Substitutions in a minibinder against an Austropuccinia psidii DUF4939 protein

A small serine, set in a helix among larger hydrophobic residues, marked the site on this target, a DUF4939 domain-containing protein from Austropuccinia psidii MF-1. Every structure and outcome here was computed rather than measured, with effects judged by comparing modelled interfaces.

Target sequence, possibly one domain of the protein: MQQMTEIMANFQSGSSSDSSRPPALKTSSMKAPECLDGTQPFKARSFIQSCKLIFHNALENFSKDRKKVLYATSFLIGRAARWIEPYLSNLTNQDPSYLLNSWKLFESQLFTLF

Starting 65-residue minibinder: SPIPGETAAERERRREREIRRLHRRYRPQFQKALAKLGDSDEELEKLIRLFLRYFKQLRKIEDSD

Folding the sequences together gives this model.
Amino acid sequence: MQQMTEIMANFQSGSSSDSSRPPALKTSSMKAPECLDGTQPFKARSFIQSCKLIFHNALENFSKDRKKVLYATSFLIGRAARWIEPYLSNLTNQDPSYLLNSWKLFESQLFTLF
Amino acid sequence: SPIPGETAAERERRREREIRRLHRRYRPQFQKALAKLGDSDEELEKLIRLFLRYFKQLRKIEDSD
């Protein structure tokens, strides 16, 4: 029978000699957003609000808009997933006006399209 | 592959279950990759590949052809 103690012991033992393992995102105490498929009216607003609450609760993990947008992208399915997929082919683009680098642009386009 | 005798409604419920199962399998992988994400091109490329693999499988379920 697996227990939470085993996970915590592994995390603790990895901190003393090699920094190759980054800290986990600090979202474990927050309810994750419901997946968004872009077919249900008004679901986009509650999805965005859930993401913002998570970002606010873990600001040190979400200092860059790119991380915010990619976090939200991990919950997209269906029509919403098909919308964002072409932008992933240029994920290394660092232009602040590129969709994946701007939370405001991501949010605005999500509300326009869904 | 289609199940013989399955109605359209049953097929849609099965697809929905498969989508939820697929996302449940990928979600921890996304969270780990996002936690590692800094300015490294290597880690960013790994995250891109993970998303593309997930979206490809998601399309297969949703298109069900």

That serine, the target's Ser74, was approached by both binder helices. The first lay along the target's Leu70, Tyr71, Phe75 and Ile77, while the second reached across to Leu88 and Leu91. The target's Lys64, Arg82 and Glu85 formed salt bridges with the binder. The starting design served as the current lead until another displaced it.

The first design combined p.Phe51Ser and p.Tyr54Val in the second helix. Phe51 had packed against the target's Leu70, Thr73, Ser74 and Leu88, while Tyr54 only grazed Leu76 and Ile77. Predicted affinity fell sharply, and the binder could not be placed reliably. Serine would leave a hydrophobic patch uncovered, but the two effects could not be separated.

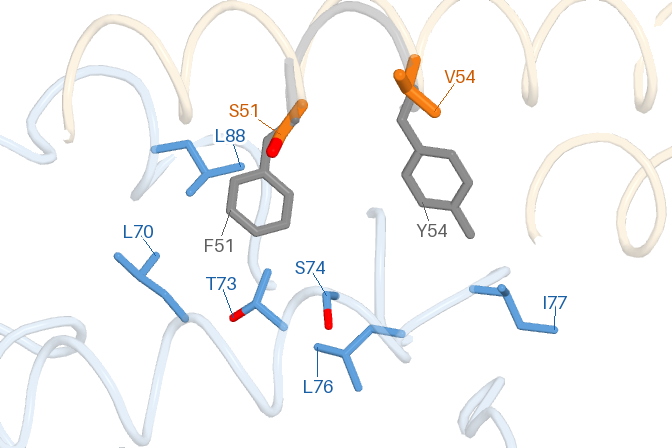
p.Phe51Ser and p.Tyr54Val overlaid on the earlier pose near the target's Leu70, Ser74, Ile77 and Leu88, with old side chains gray, new ones orange and target residues blue. In every panel, a dashed line is a polar contact in that particular model; the description keeps to bonds found in a majority of the models.

In the first helix, p.His23Tyr replaced a histidine that touched the target's Cys35 and hydrogen-bonded to the Ser74 backbone. The result was a large fall in predicted affinity. Tyrosine kept both interactions and added Ile77, so the contacts did not explain the loss.

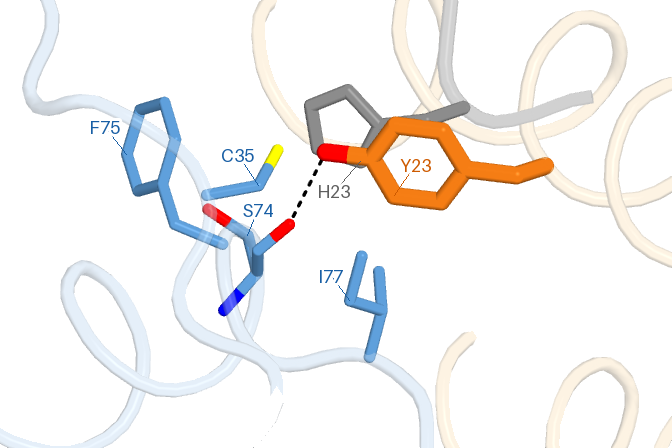
p.His23Tyr beside the target's Cys35, Ser74, Phe75 and Ile77.

Next, p.Leu34Lys was paired with p.Glu62Pro. Leu34 had rested on the target's Leu70 and Tyr71, with a backbone hydrogen bond to Lys67. Glu62 had bonded to the target's Gly78 backbone and formed a salt bridge with Arg82. Predicted affinity fell steeply, leaving no dependable pose. Either change could have been responsible: lysine brought charge to a hydrophobic contact, and proline removed an acid and tends to break helices.

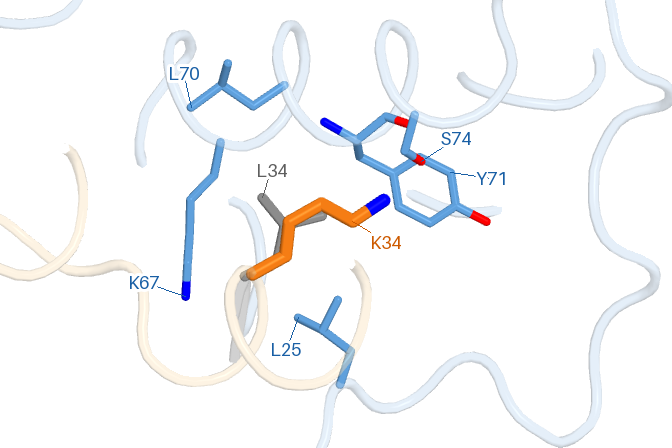
p.Leu34Lys overlaid on the earlier pose near the target's Lys67, Leu70 and Tyr71.

On its own, p.Tyr54Ala shortened the residue that brushed the target's Leu76 and Ile77. Predicted affinity fell a long way, and the binder's position became uncertain. Such light contact could hardly account for this, so the tyrosine may have braced the binder's own helices.

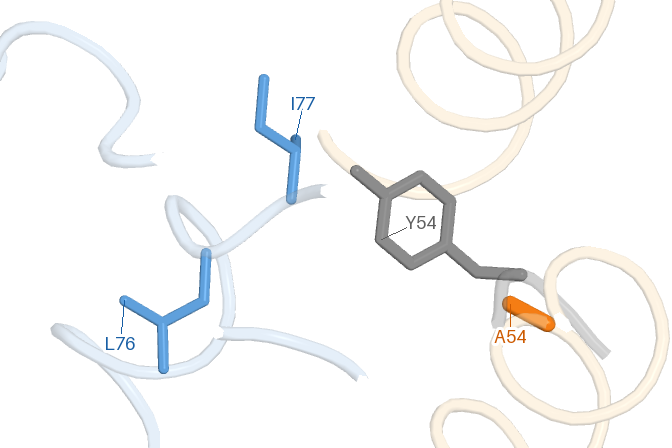
p.Tyr54Ala near the target's Leu76 and Ile77.

The substitution p.Glu45Gln neutralized a second-helix residue with no consistent target contact. Predicted affinity rose, and this design became the current lead. Gln45 only skimmed the target's Thr92, so removing the charge may have mattered more than the new contact.

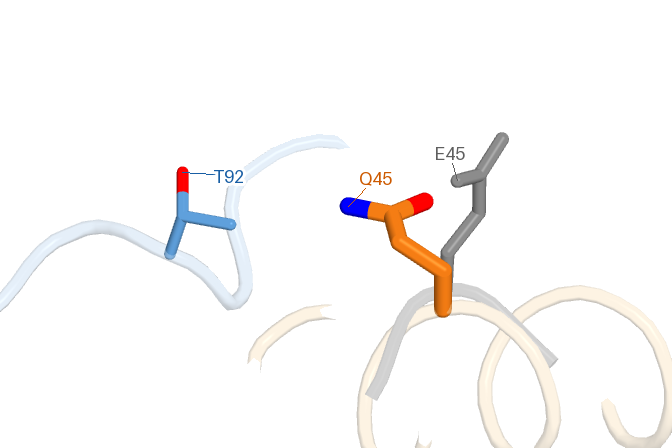
p.Glu45Gln near the target's Thr92.

With Gln45 in place, p.Arg27Ile and p.Phe30Leu altered first-helix residues that lay against the target's Phe75 and Ser74, respectively. Together they lowered predicted affinity. Ile27 touched both target residues, and Leu30 stayed on Ser74. The binder gained contacts with the target's Lys67 and Leu88, but its Ile19 left Ile77, and its His23 lost Phe75 and the Ser74 hydrogen bond. The helix may have shifted, through either substitution.

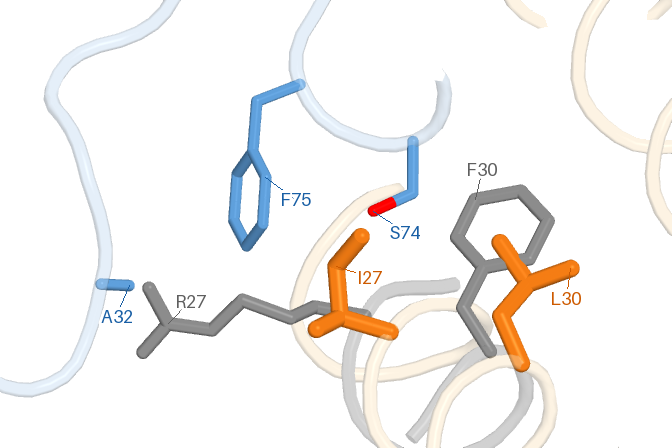
p.Arg27Ile and p.Phe30Leu beside the target's Ser74 and Phe75.

Another design joined p.Leu34Lys to p.Tyr54His, changing the leucine on the target's Leu70 and Tyr71 and the tyrosine at the edge of Leu76 and Ile77. Predicted affinity fell far below that of the current lead, and no trustworthy pose emerged. Both hydrophobic side chains had become more polar, and either might have caused the loss.

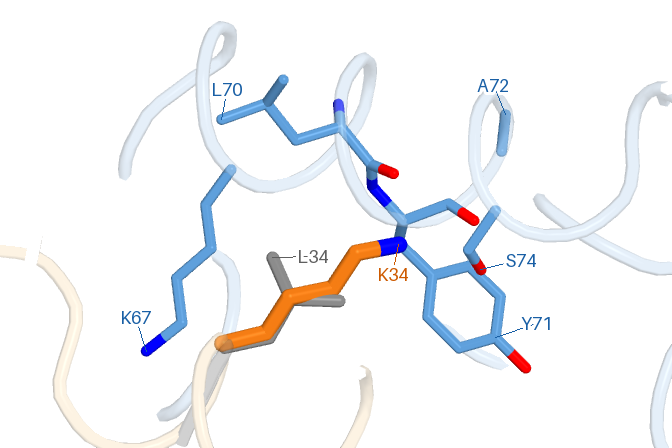
p.Leu34Lys overlaid on the earlier pose beside the target's Lys67, Leu70, Tyr71 and Ser74.

The pair p.Asp39Gln and p.Arg59Gln removed charges. Asp39, in the binder's loop, had formed a salt bridge with the target's Lys64. Arg59 had formed one with Glu85, while lying near the like-charged Arg82. Predicted affinity fell. Gln39 found no lasting partner and Gln59 merely grazed Arg82, suggesting that the lost bridges together outweighed any relief from repulsion.

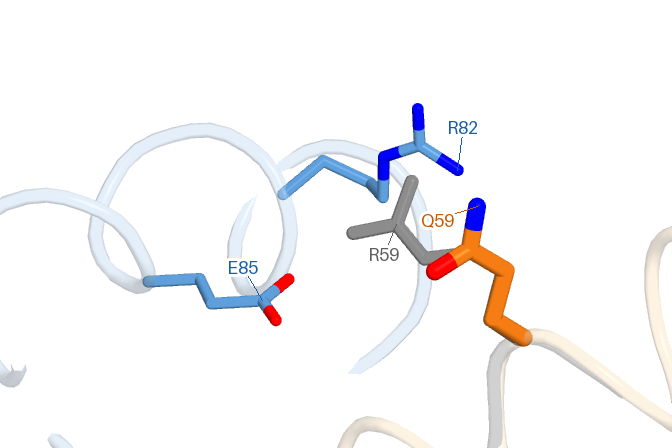
p.Arg59Gln near the target's Arg82 and Glu85.

In the second helix, p.Ile48Val trimmed a side chain that packed against the target's Leu91. This brought a fall in predicted affinity. Valine still reached Leu91, though with one carbon fewer it may have fitted less closely in this design.

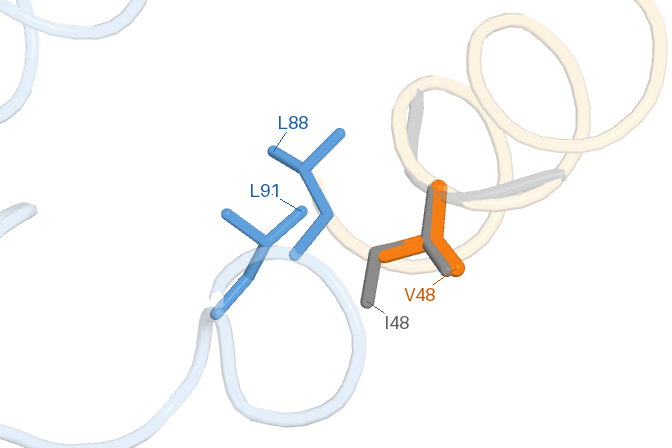
p.Ile48Val near the target's Leu88 and Leu91, with the old binder overlaid on the new pose.

Then p.Leu34Phe and p.Ile48Pro changed the residues resting on the target's Leu70 and Tyr71 and on Leu91, respectively. Predicted affinity fell heavily, and the model settled on no clear arrangement. Proline probably disrupted the second helix, although crowding by phenylalanine could not be excluded.

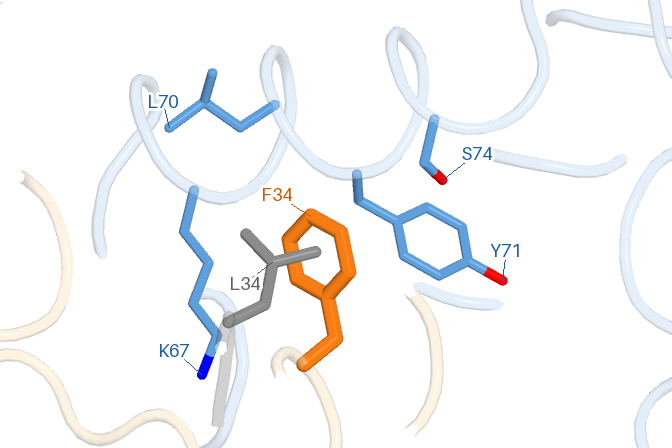
p.Leu34Phe beside the target's Lys67, Leu70, Tyr71 and Ser74.

The substitutions p.Arg27Gln and p.Phe55Tyr came together. Arg27 had lain on the target's Phe75, and Phe55 had covered Thr73, Ala81, Ile84, Glu85 and Leu88. Predicted affinity was essentially unchanged, and neither was carried forward. Gln27 kept Phe75, while Tyr55 lost Thr73 and Ile84. The binder's Gln31 gained a hydrogen bond to the target's Ser74, and its Glu62 lost the one to Gly78, so gains and losses may have cancelled.

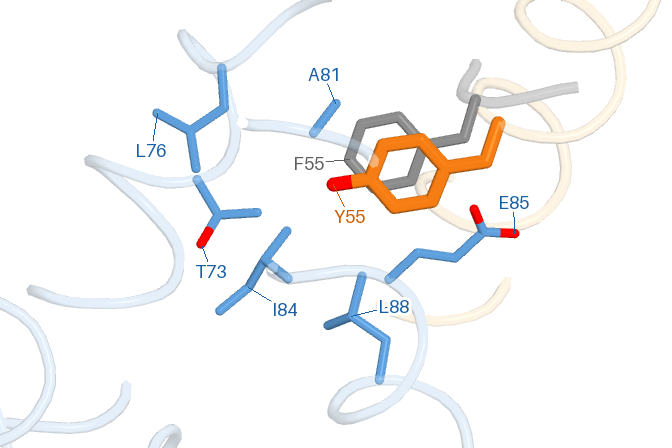
p.Phe55Tyr among the target's Thr73, Ala81, Ile84, Glu85 and Leu88.

Along the first helix, p.Arg15Lys changed a residue with no regular target contact, and p.Gln31Met changed one that packed against the target's Tyr71. Predicted affinity rose, making this the current lead. Lys15 stayed clear of the target, while Met31 touched Tyr71, Phe75 and Met8. The binder's Ala35 also met the target's Met4 and Thr5, and its Leu37 gained a backbone hydrogen bond to Lys67. A flexible, nonpolar methionine against aromatic rings was the likelier cause, though it was not tested alone.

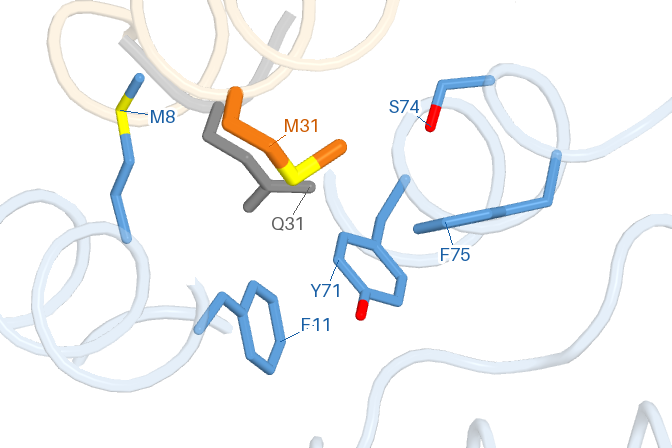
p.Gln31Met among the target's Met8, Tyr71 and Phe75.

The next design carried p.Phe30Trp, enlarging the ring that sat on the target's Ser74. Predicted affinity fell. Tryptophan kept that contact, but the binder's His23 exchanged Cys35 and Phe75 for Ile77. Its Leu34 gained packing on the target's Lys67, while its Leu44 lost Arg66. The bigger ring may have nudged the binder out of position.

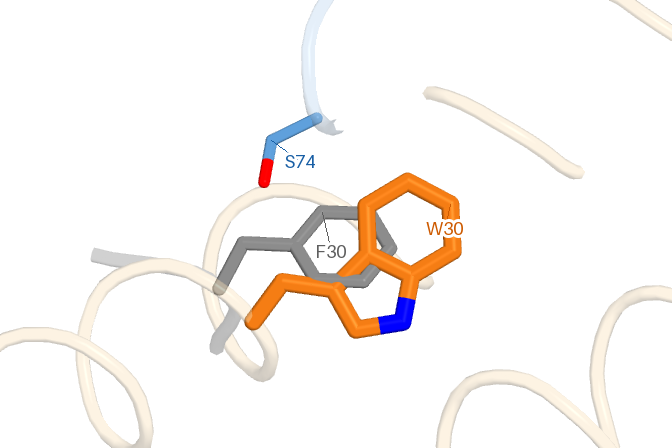
p.Phe30Trp against the target's Ser74.

The substitution p.Arg27Ile, at the residue on the target's Phe75, returned alongside p.Arg49Lys, at a second-helix position without a stable target contact. Predicted affinity rose, and both entered the current lead. Ile27 packed against Ser74 as well as Phe75, while Lys49 stayed off the interface. Compact hydrophobic packing plausibly helped, though it was not isolated. The earlier fall with Ile27 may therefore have reflected Leu30 or the different background.

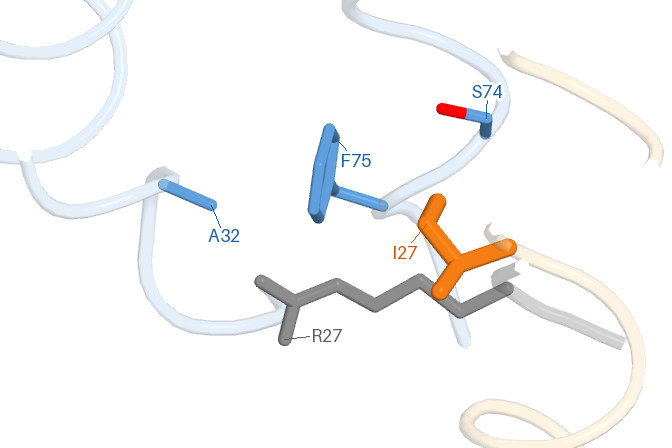
p.Arg27Ile against the target's Ser74 and Phe75.

With p.Met31Ile, a branched side chain replaced the methionine, which in the current lead rested on the target's Tyr71. A large fall in predicted affinity followed. Isoleucine still touched Tyr71, but the binder's Leu58 lost the target's Ile77. Both glutamine and methionine are unbranched, so shape may have counted here as well as hydrophobicity.

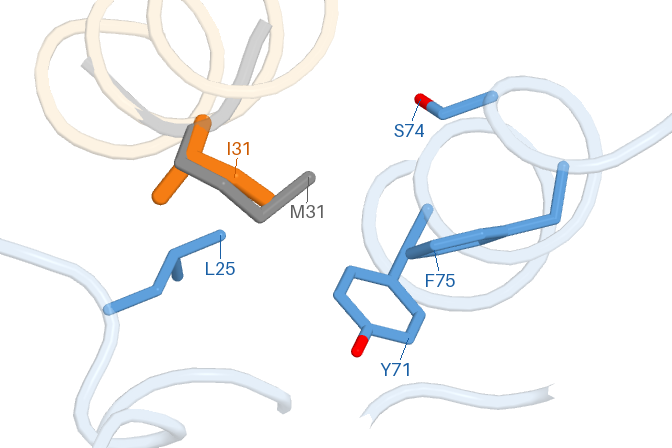
p.Met31Ile near the target's Tyr71, Ser74 and Phe75.

On this background, p.Ile48Val again shortened the residue against the target's Leu91. Predicted affinity held about level, and Ile48 was retained. Valine touched Leu91 as before, so the contacts did not show why its cost depended on the surrounding design.

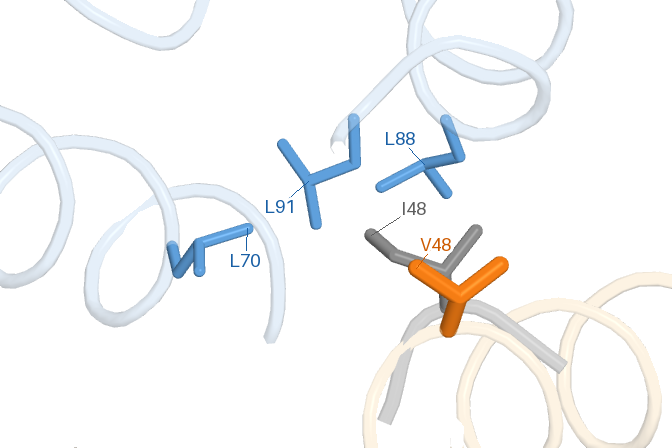
p.Ile48Val near the target's Leu70, Leu88 and Leu91.

The substitution p.Ile19Trp put a large ring where the first helix packed against the target's Ile77. Predicted affinity fell. Tryptophan reached the same residue and nothing new, so its bulk may simply have fitted less well.

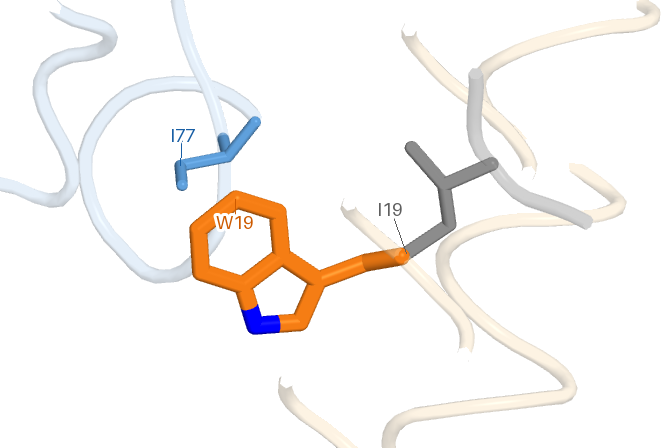
p.Ile19Trp beside the target's Ile77.

The best design overall carried p.Arg15Lys, p.Arg27Ile, p.Gln31Met, p.Glu45Gln and p.Arg49Lys. Its predicted affinity was far above that of the start, and its interface was modelled with confidence.

Final sequence: SPIPGETAAERERRKEREIRRLHRRYIPQFMKALAKLGDSDEELQKLIKLFLRYFKQLRKIEDSD

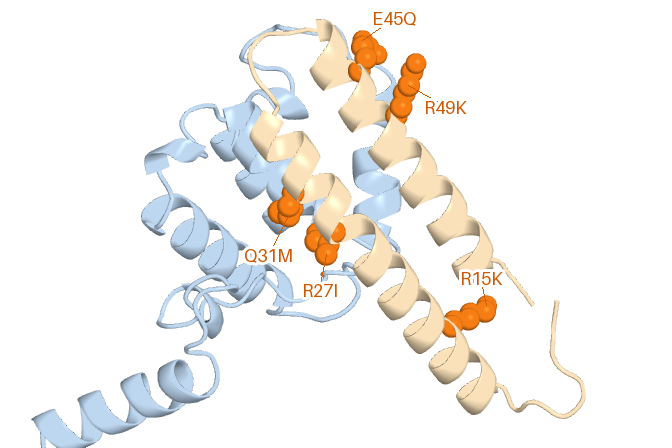
The final complex, with the target pale blue, the binder pale orange and side chains that differ from the start as orange spheres.

The predictions favored close hydrophobic packing around the target's Ser74. On the binder's first helix, that meant Ile19 on Ile77, His23 bonded to the Ser74 backbone, Ile27 on Phe75, Phe30 on Ser74, an unbranched Met31 on Tyr71, and Leu34 on Leu70 and Tyr71. On the second, Phe51 and Phe55 covered the target's surface from Leu70 to Leu88, Ile48 met Leu91, and Leu58 met Ile77. Tyr54 mattered despite its slight contact, and neutral glutamine was preferred to glutamate at 45. Complementary charges completed the interface, with the binder's Asp39 facing Lys64, Arg59 facing Glu85, and Glu62 and Asp63 facing Arg82.

The predictions disfavored larger rings at binder positions 19, 23 and 30, isoleucine at 31 and alanine at 54, while valine at 48 was neutral at best. Helical prolines, serine at 51, replacements for Leu34 and removal of the charges at 39 and 59 also accompanied falls in predicted affinity, but only in paired substitutions, so their individual costs remained uncertain.